# Mutating a nanobody against PolX

The target, DNA polymerase/3'-5' exonuclease PolX from Verrucomicrobiota (possibly a single domain): MMEKNDIASVLDEIATFMELTGENPFKIRAYSAGARILENMTEDLGEVIASGKLADIPGLGEALVDKITTLRRDGVLPFHQKLKASIPAGLLEVMQIPGSARRRSARSGRSSPSRISRN

The starting binder, a 113-residue nanobody: QVQLQESGGGLVQPGGSLRLSCAASGTTFNLDMYGWYRQAPGKERELVASIYEDGDTKYAESVEGRFTISRDNVKNTLYLQMNSLKPEDTAMYYCRDKWTGSWGQGTQVTVSS

Here is the predicted structure of the unmutated complex.
């Protein structure tokens, strides 16, 4: 079973990938907000899901409740895997350089050509 | 906001079939997770079927094998094909956008002998 903070990291990663591919801003914000809700949650996630109360938390819509429950149960979300596979490998590598990428598209040496990760 | 309008309900005999439609429109019409719900008089609204962004579907046990959810992304329309209808399927049927939580107005399905 995936831990709460690991689930939040997956939701953040989905939001980032969606931003890069120009997805619907409502969905991007929903994933980011959902990650913050999980990180700030004081209740045990397993108990909240088992009691059916996850859907009662303000800010978690039914779409996100389904995804959080799947991640908790299975440790993987097929939608997330498919989305990650759709990100060009070169762009994925740039995203994984902590902090330094902002100076940025360092492969080019130019000062600001690409917030490619911003798409 | 997405706007939802159901249609296709009606009166049908047991064993019959109906196809419900839900037209989606609005400024965010490319939202992609939907469900059909139903509410019988005096009961709580219950999930009947879901469709996900990748086309995967899930059904309530009471309708599995008889009902089929589908969508047409060109027409922005969600469907519920209901076969082998039973009196206990009598309810107001609603579509819902699972991202925004928006509901349609509902369409009545009545299955009577």

The site is a helical surface where the target's Phe26, Ala30, Tyr31, Ala63, Leu64 and Phe79 lie among the charges of its Lys27, Glu62, Asp66 and Lys67. Numbering is sequential along each chain, and every mutation is in the binder. Each step is compared with the working design, the best so far. All structures and outcomes here come from computation, not measurement.

## p.Glu53Phe and p.Lys98Met

Problem: Glu53 in CDR2 forms a salt bridge with target Lys67 and touches Phe79. Lys98 in CDR3 bridges to target Glu62 and Asp66. Determine whether predicted binding rises after both mutations.

Solution: No, it falls steeply, and no reliable pose emerges. Neutral side chains cannot form those salt bridges, a likely cause, though neither mutation is isolated.

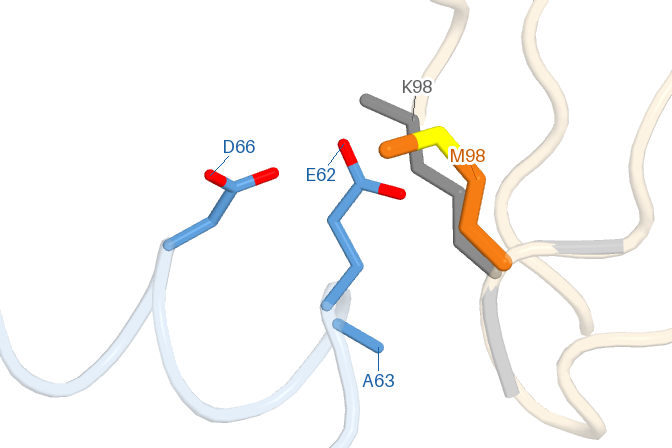
p.Lys98Met, laid onto the earlier pose near target Glu62, Ala63 and Asp66, with the old side chain gray, the new one orange and target residues blue. These views use one predicted model apiece and draw its polar contacts as dashes; the text goes by what most predictions agree on, which may be fewer bonds.

## p.Asn30His and p.Trp99Asn

Problem: Asn30 in CDR1 has no steady contact, while Trp99 in CDR3 lies against target Phe26, Lys27, Ala30, Tyr31, Ala63, Leu64 and Lys67. What's the verdict on this pair?

Solution: Unfavourable, with far weaker predicted binding and no dependable pose. Small, polar asparagine probably cannot cover this largely nonpolar patch, although His30 may contribute.

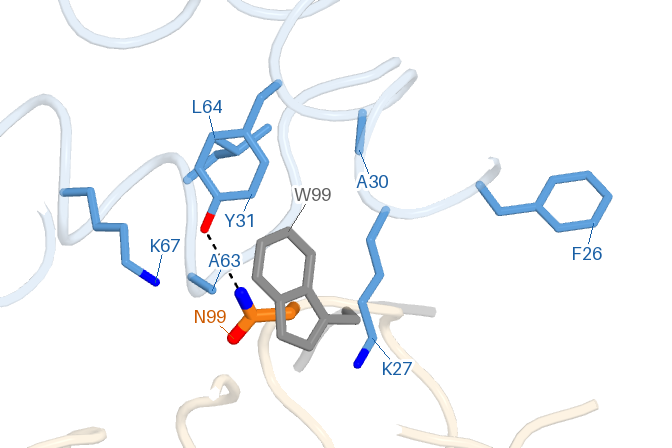
p.Trp99Asn among target Phe26, Tyr31, Ala63 and Leu64.

## p.Asp54Val and p.Trp99Tyr

Problem: Asp54 in CDR2 only grazes target Lys82, and Trp99 covers the patch around target Tyr31. Would ordering these mutations give me a better binder?

Solution: Yes, a far better one is predicted, and it becomes the working design. Val54 rests against target Pro78 and Lys82. Tyr99 touches target Lys27, Tyr31 and Ala63 and hydrogen-bonds to Tyr31, while binder Met33 reaches target Lys67. Valine plausibly suits the proline ring and lysine's hydrocarbon stem, but the credit belongs to the pair.

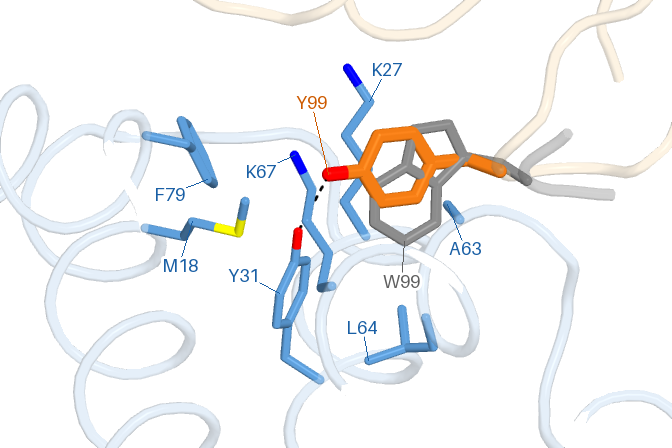
p.Trp99Tyr near target Lys27, Tyr31, Ala63 and Lys67.

## p.Met33Asp

Problem: Met33 in CDR1 sits against target Ala63, Asp66 and Lys67. Determine whether predicted binding rises with aspartate here.

Solution: Yes, it rises, and Asp33 joins the working design. It still touches target Ala63 and forms a salt bridge with Lys67, so matching that positive charge probably helps. Binder Tyr99 also gains a hydrogen bond to target Lys67, and binder Lys98 recovers its bridge to target Asp66.

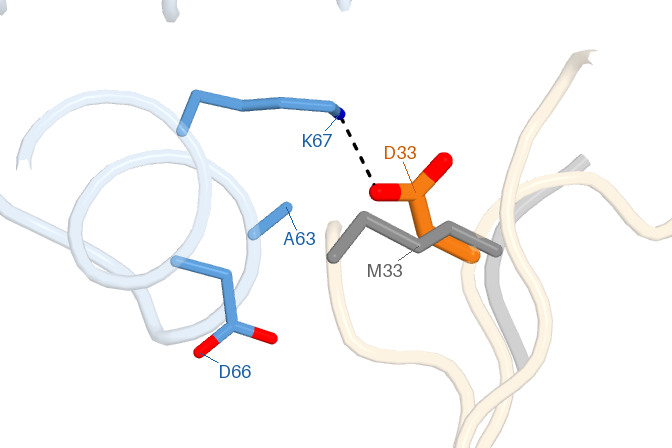
p.Met33Asp beside target Ala63, Asp66 and Lys67.

## p.Lys98Leu

Problem: Lys98 pairs with target Glu62 and Asp66 and makes a backbone hydrogen bond with Ala63. What's the verdict on leucine?

Solution: Unfavourable, with weaker predicted binding. Leu98 touches target Glu62 and Ala63 and bonds to both through the backbone, but the salt bridges go, as do hydrogen bonds from binder Tyr52 and Tyr99. Binder Lys58 picks up target Asp66, apparently too little to replace the lost charge.

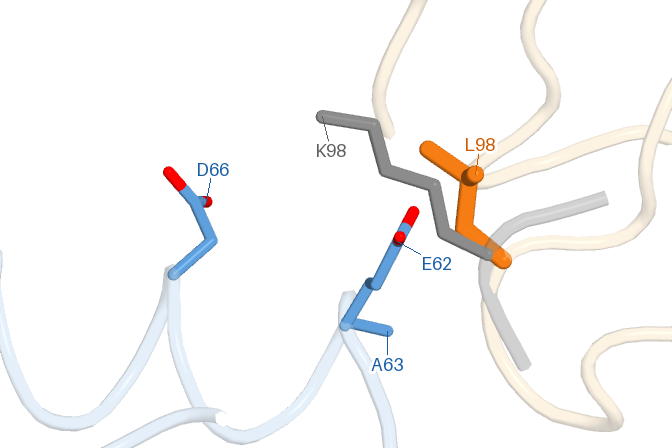
p.Lys98Leu beside target Glu62, Ala63 and Asp66.

## p.Tyr52Leu and p.Glu53Trp

Problem: In CDR2, Tyr52 lies against target Asp66 and hydrogen-bonds to it, while Glu53 pairs with target Lys67. Would ordering this double mutant give me a better binder?

Solution: No, a far worse one is predicted, without a credible pose. Leucine has no hydroxyl and tryptophan no charge, so either lost interaction could be responsible.

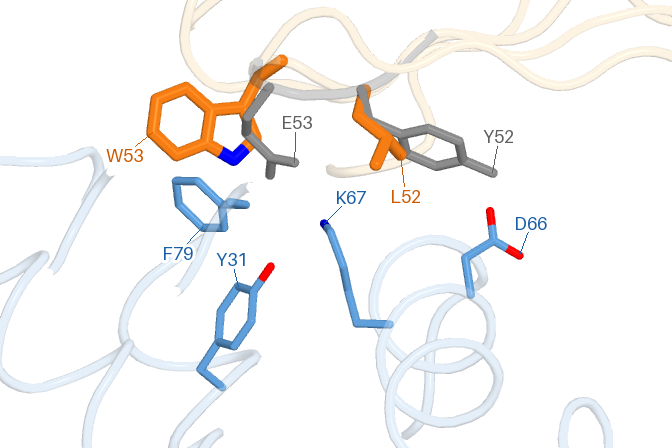
p.Tyr52Leu and p.Glu53Trp, laid onto the earlier pose near target Asp66, Lys67 and Phe79.

## p.Thr100Phe

Problem: Thr100 in CDR3 touches target Phe26. Determine whether predicted binding rises with phenylalanine.

Solution: No, it stays about flat, and Thr100 remains. Phe100 touches the same residue, while binder Tyr99 loses its hydrogen bond to target Lys67. The larger ring finds no new partner, which may be why it adds nothing.

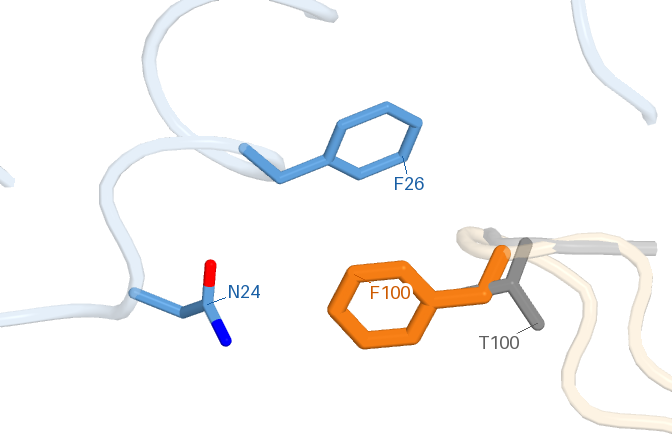
p.Thr100Phe near target Asn24 and Phe26.

## p.Val54Tyr and p.Tyr99Asp

Problem: Val54 rests on target Pro78 and Lys82. Tyr99 touches target Lys27, Tyr31 and Ala63 and hydrogen-bonds to Tyr31 and Lys67. What's the verdict on replacing both?

Solution: Unfavourable: predicted binding is far weaker and the pose uncertain. Aspartate probably suits the nonpolar patch poorly despite the nearby lysines, and Tyr54 may also be too bulky.

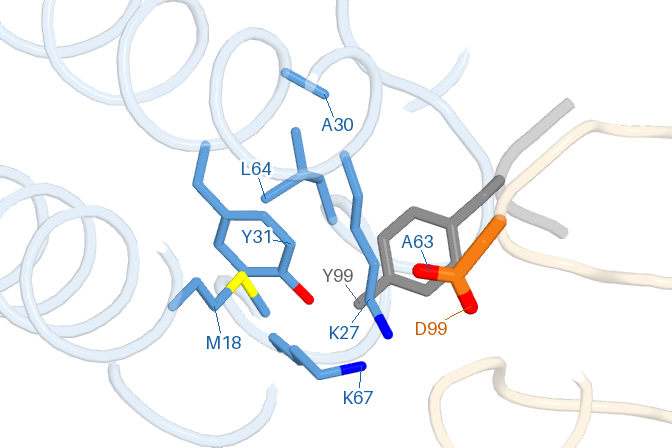
p.Tyr99Asp among target Lys27, Tyr31, Ala63 and Lys67.

## p.Asp33Gly and p.Asp56Met

Problem: Asp33 touches target Ala63 and pairs with Lys67, while Asp56 in CDR2 just brushes target Pro78. Would ordering these mutations give me a better binder?

Solution: No, the prediction is a far worse binder with no settled pose. Glycine removes a salt bridge and may loosen the loop, though Met56 could share the blame.

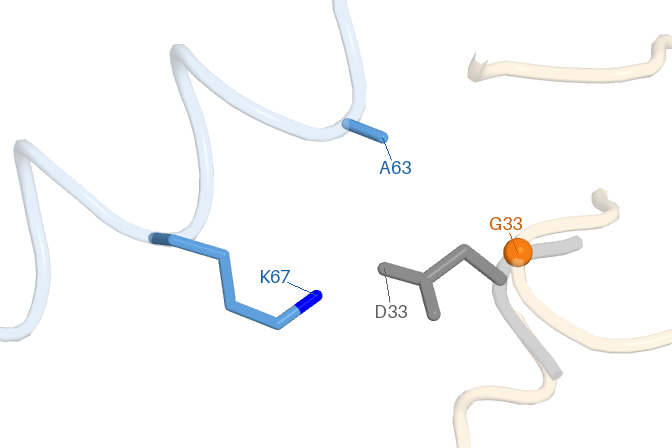
p.Asp33Gly beside target Ala63 and Lys67.

## p.Phe29Leu and p.Tyr52His

Problem: Phe29 in CDR1 touches target Asn24, and Tyr52 hydrogen-bonds to target Asp66. Determine whether predicted binding rises after both mutations.

Solution: No, it falls sharply, leaving no trustworthy pose. Histidine can donate a hydrogen bond but may be too short to reach target Asp66. The effect of Leu29 cannot be separated out.

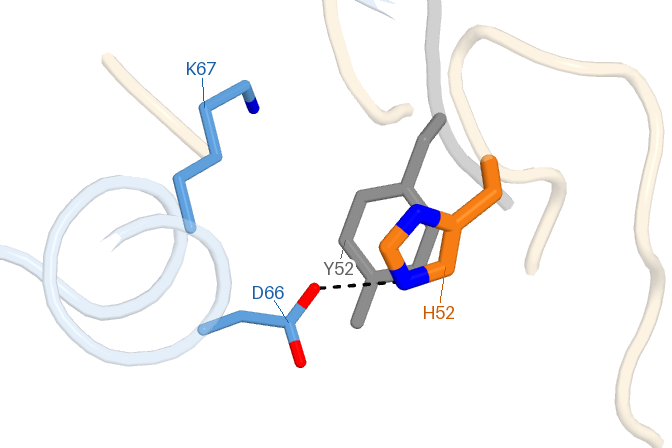
p.Tyr52His near target Asp66 and Lys67.

## p.Val54Asp and p.Tyr99Phe

Problem: Val54 lies on target Pro78 and Lys82, and Tyr99 hydrogen-bonds to target Tyr31 and Lys67. What's the verdict on these mutations?

Solution: Unfavourable, with much weaker predicted binding and no reliable pose. Phenylalanine lacks tyrosine's hydroxyl, and aspartate gives up valine's nonpolar surface. The starting design holds a pose with Asp54, so the combination may be what matters.

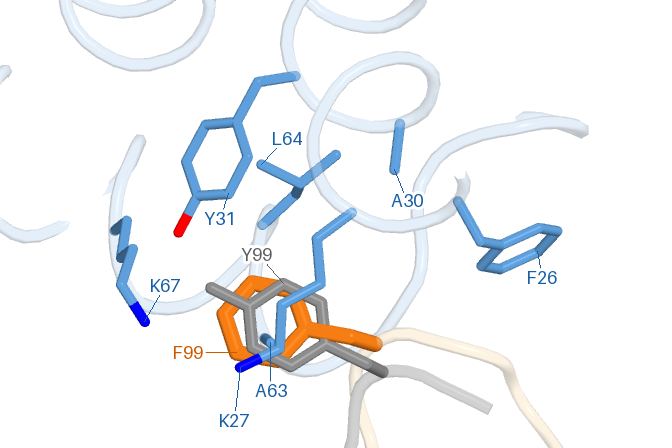
p.Tyr99Phe among target Lys27, Tyr31, Ala63 and Lys67.

## p.Phe29Ser and p.Tyr99Trp

Problem: Phe29 touches target Asn24, while Tyr99 sits against target Lys27, Tyr31 and Ala63. Would ordering this pair give me a better binder?

Solution: Yes, a better one is predicted, and both mutations enter the working design. Ser29 has no steady contact. Trp99 gives up tyrosine's hydrogen bonds but adds target Phe26, Ala30 and Leu64, and binder Asp56 settles against target Pro78. Binder Asp32 loses both a salt bridge to target Lys27 and an unfavourable approach to target Glu23. Broader coverage or relieved repulsion could explain the gain. Tryptophan's return also suggests that Val54 drove the earlier gain it shared with Tyr99.

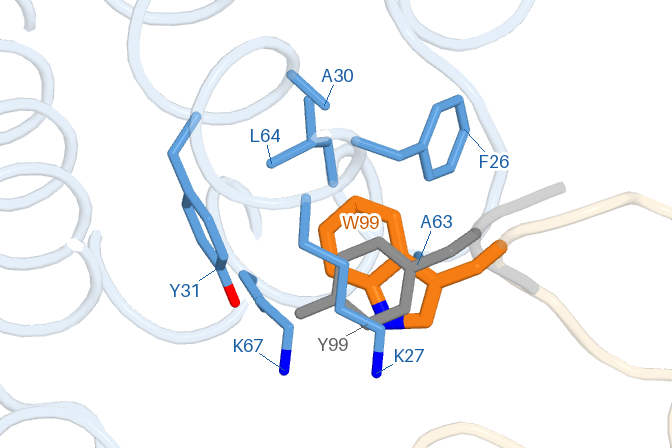
p.Tyr99Trp among target Phe26, Ala30, Tyr31 and Leu64.

## p.Glu53Thr and p.Trp99Ile

Problem: Glu53 pairs with target Lys67 and touches Phe79, while Trp99 spans the patch from target Phe26 to Leu64. Determine whether predicted binding rises after both mutations.

Solution: No, it falls a long way, and the pose shifts. Thr53 meets target Phe79 and Lys82 but makes no salt bridge, and Ile99 reaches only target Lys27, Tyr31 and Ala63. The binder's N-terminus gains contacts at target Asn24 and Phe26, while binder Tyr37, Tyr52 and Val54 lose packing. Either mutation could have unseated it.

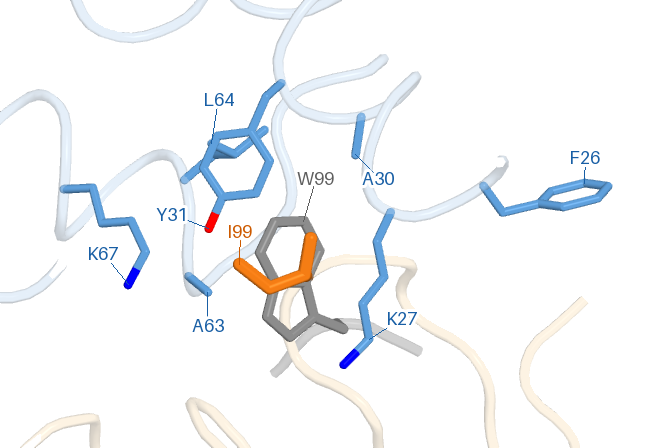
p.Trp99Ile among target Lys27, Tyr31 and Ala63.

## p.Lys98Trp

Problem: Lys98 bridges to target Glu62 and Asp66 and lies against Ala63. What's the verdict on tryptophan?

Solution: Unfavourable, with far weaker predicted binding. Trp98 touches all three and keeps the backbone bond to Ala63, but forms no salt bridge. Binder Tyr37, Tyr52 and Asp56 each lose a contact. As with leucine, packing seems a poor substitute for charge, and the bulk may displace neighbours.

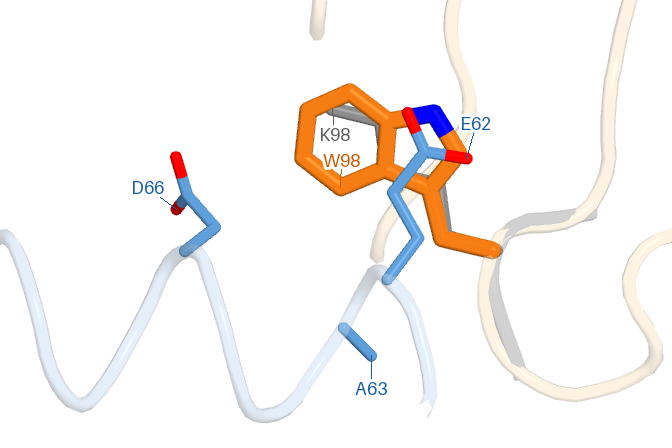
p.Lys98Trp beside target Glu62, Ala63 and Asp66.

## p.Trp99Ile

Problem: Trp99 covers target Phe26, Lys27, Ala30, Tyr31, Ala63 and Leu64. Would ordering isoleucine alone give me a better binder?

Solution: No, a far worse one is predicted. Ile99 loses target Phe26, Ala30 and Leu64, and the pose moves. Binder Ser29 gains a hydrogen bond to target Glu23, but binder Tyr52 leaves target Asp66 and binder Val54 leaves target Pro78. This mutation does the damage without Thr53, suggesting that hydrophobicity cannot replace a broad ring.

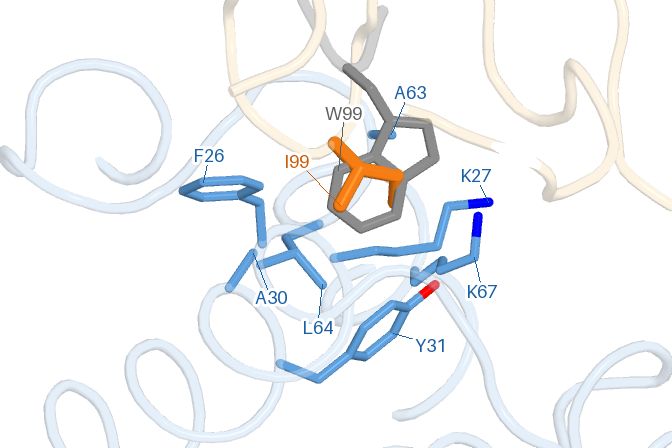
p.Trp99Ile on its own among target Phe26, Ala30, Tyr31 and Leu64.

## p.Asp56Glu

Problem: Asp56 rests against target Pro78. Determine whether predicted binding rises with glutamate.

Solution: No, it stays roughly level, and Asp56 is kept. Glu56 has the same charge and the same contact, so the extra length appears to matter little.

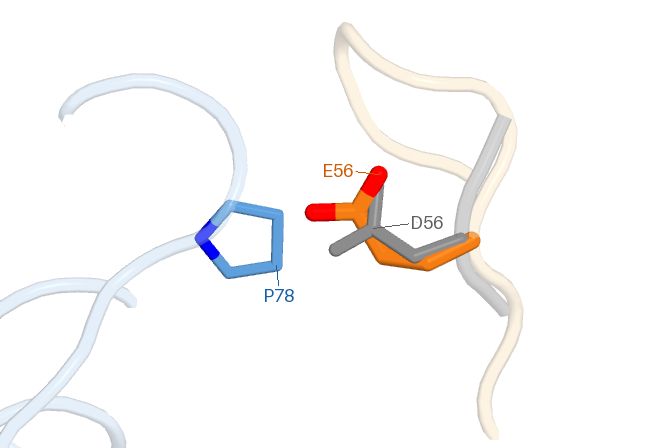
p.Asp56Glu beside target Pro78.

## p.Asp33Tyr and p.Tyr52Glu

Problem: Asp33 pairs with target Lys67, and Tyr52 hydrogen-bonds to target Asp66. What's the verdict on this exchange?

Solution: Unfavourable: predicted binding drops heavily, with no convincing pose. Tyr33 cannot make the salt bridge, and Glu52 would put a negative charge beside target Asp66. Either or both may be the cause.

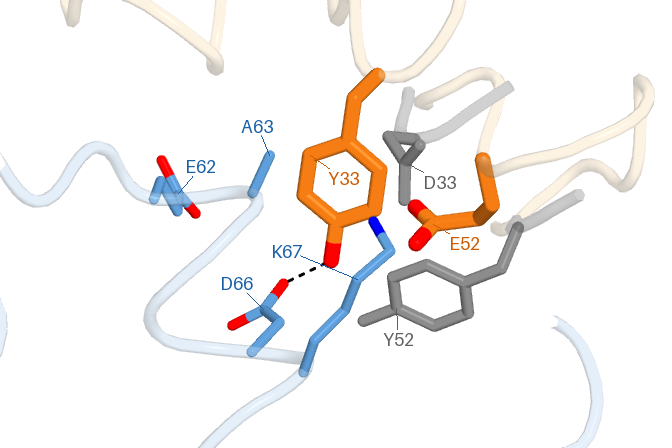
p.Asp33Tyr and p.Tyr52Glu near target Glu62, Ala63, Asp66 and Lys67.

## p.Glu53Phe and p.Asp56Tyr

Problem: Glu53 meets target Lys67 and Phe79, and Asp56 touches target Pro78. Would ordering two aromatic replacements give me a better binder?

Solution: No, a far worse one is predicted, and its pose is unresolved. Removing two acids near the target's Lys67, Arg73 and Lys82 may cost attraction, and the rings may crowd the interface.

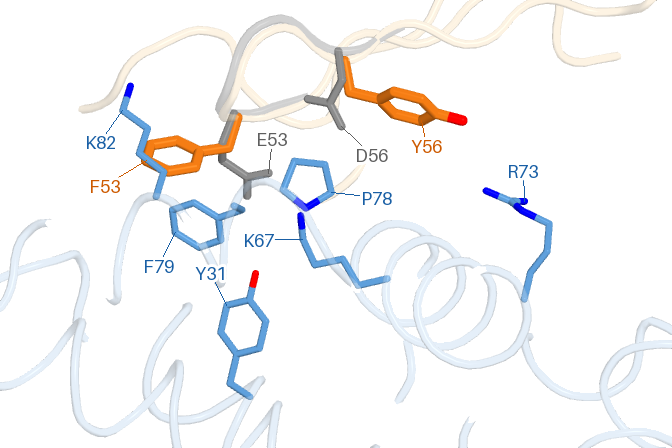
p.Glu53Phe and p.Asp56Tyr, laid onto the earlier pose near target Lys67, Pro78 and Phe79.

## What this target wants

The best design overall carries p.Phe29Ser, p.Met33Asp and p.Asp54Val. It has a confidently modelled interface and is predicted to bind far better than the starting nanobody.

Its sequence: QVQLQESGGGLVQPGGSLRLSCAASGTTSNLDDYGWYRQAPGKERELVASIYEVGDTKYAESVEGRFTISRDNVKNTLYLQMNSLKPEDTAMYYCRDKWTGSWGQGTQVTVSS

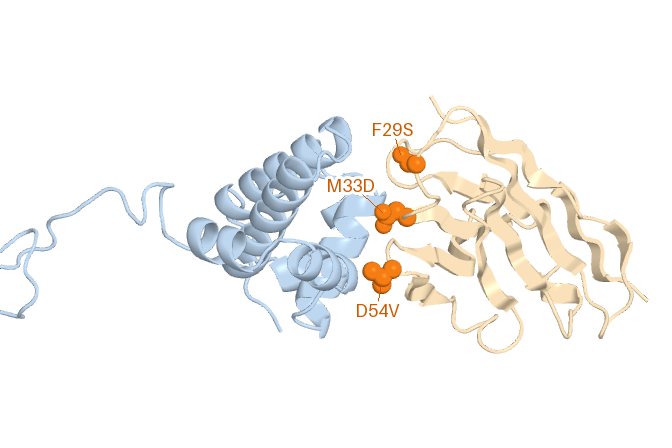
The final complex, with the target pale blue, the binder pale orange and side chains that differ from the start as orange spheres.

The predictions favour a large aromatic residue at binder position 99, on the patch around target Phe26, Ala30, Tyr31 and Leu64. Tryptophan covers it most widely, and tyrosine also serves. Beside it, they favour matched charges: binder Lys98 against target Glu62 and Asp66, and binder Asp33 against target Lys67.

Binder Arg96 and Tyr37 also hold target Glu62, though neither is varied. Binder Tyr52 bonds to target Asp66 and binder Glu53 pairs with target Lys67. Both look worth keeping, although they are only changed alongside other residues. Small, nonpolar Val54 appears to suit target Pro78 and Lys82, while binder position 56 accepts either acid and position 100 takes threonine or phenylalanine.

The predictions disfavour trading Lys98's charge for hydrophobic bulk or shrinking position 99 to isoleucine. On the evidence of paired mutations, they also discourage small polar residues at 99 and removing the acids that face target Lys67.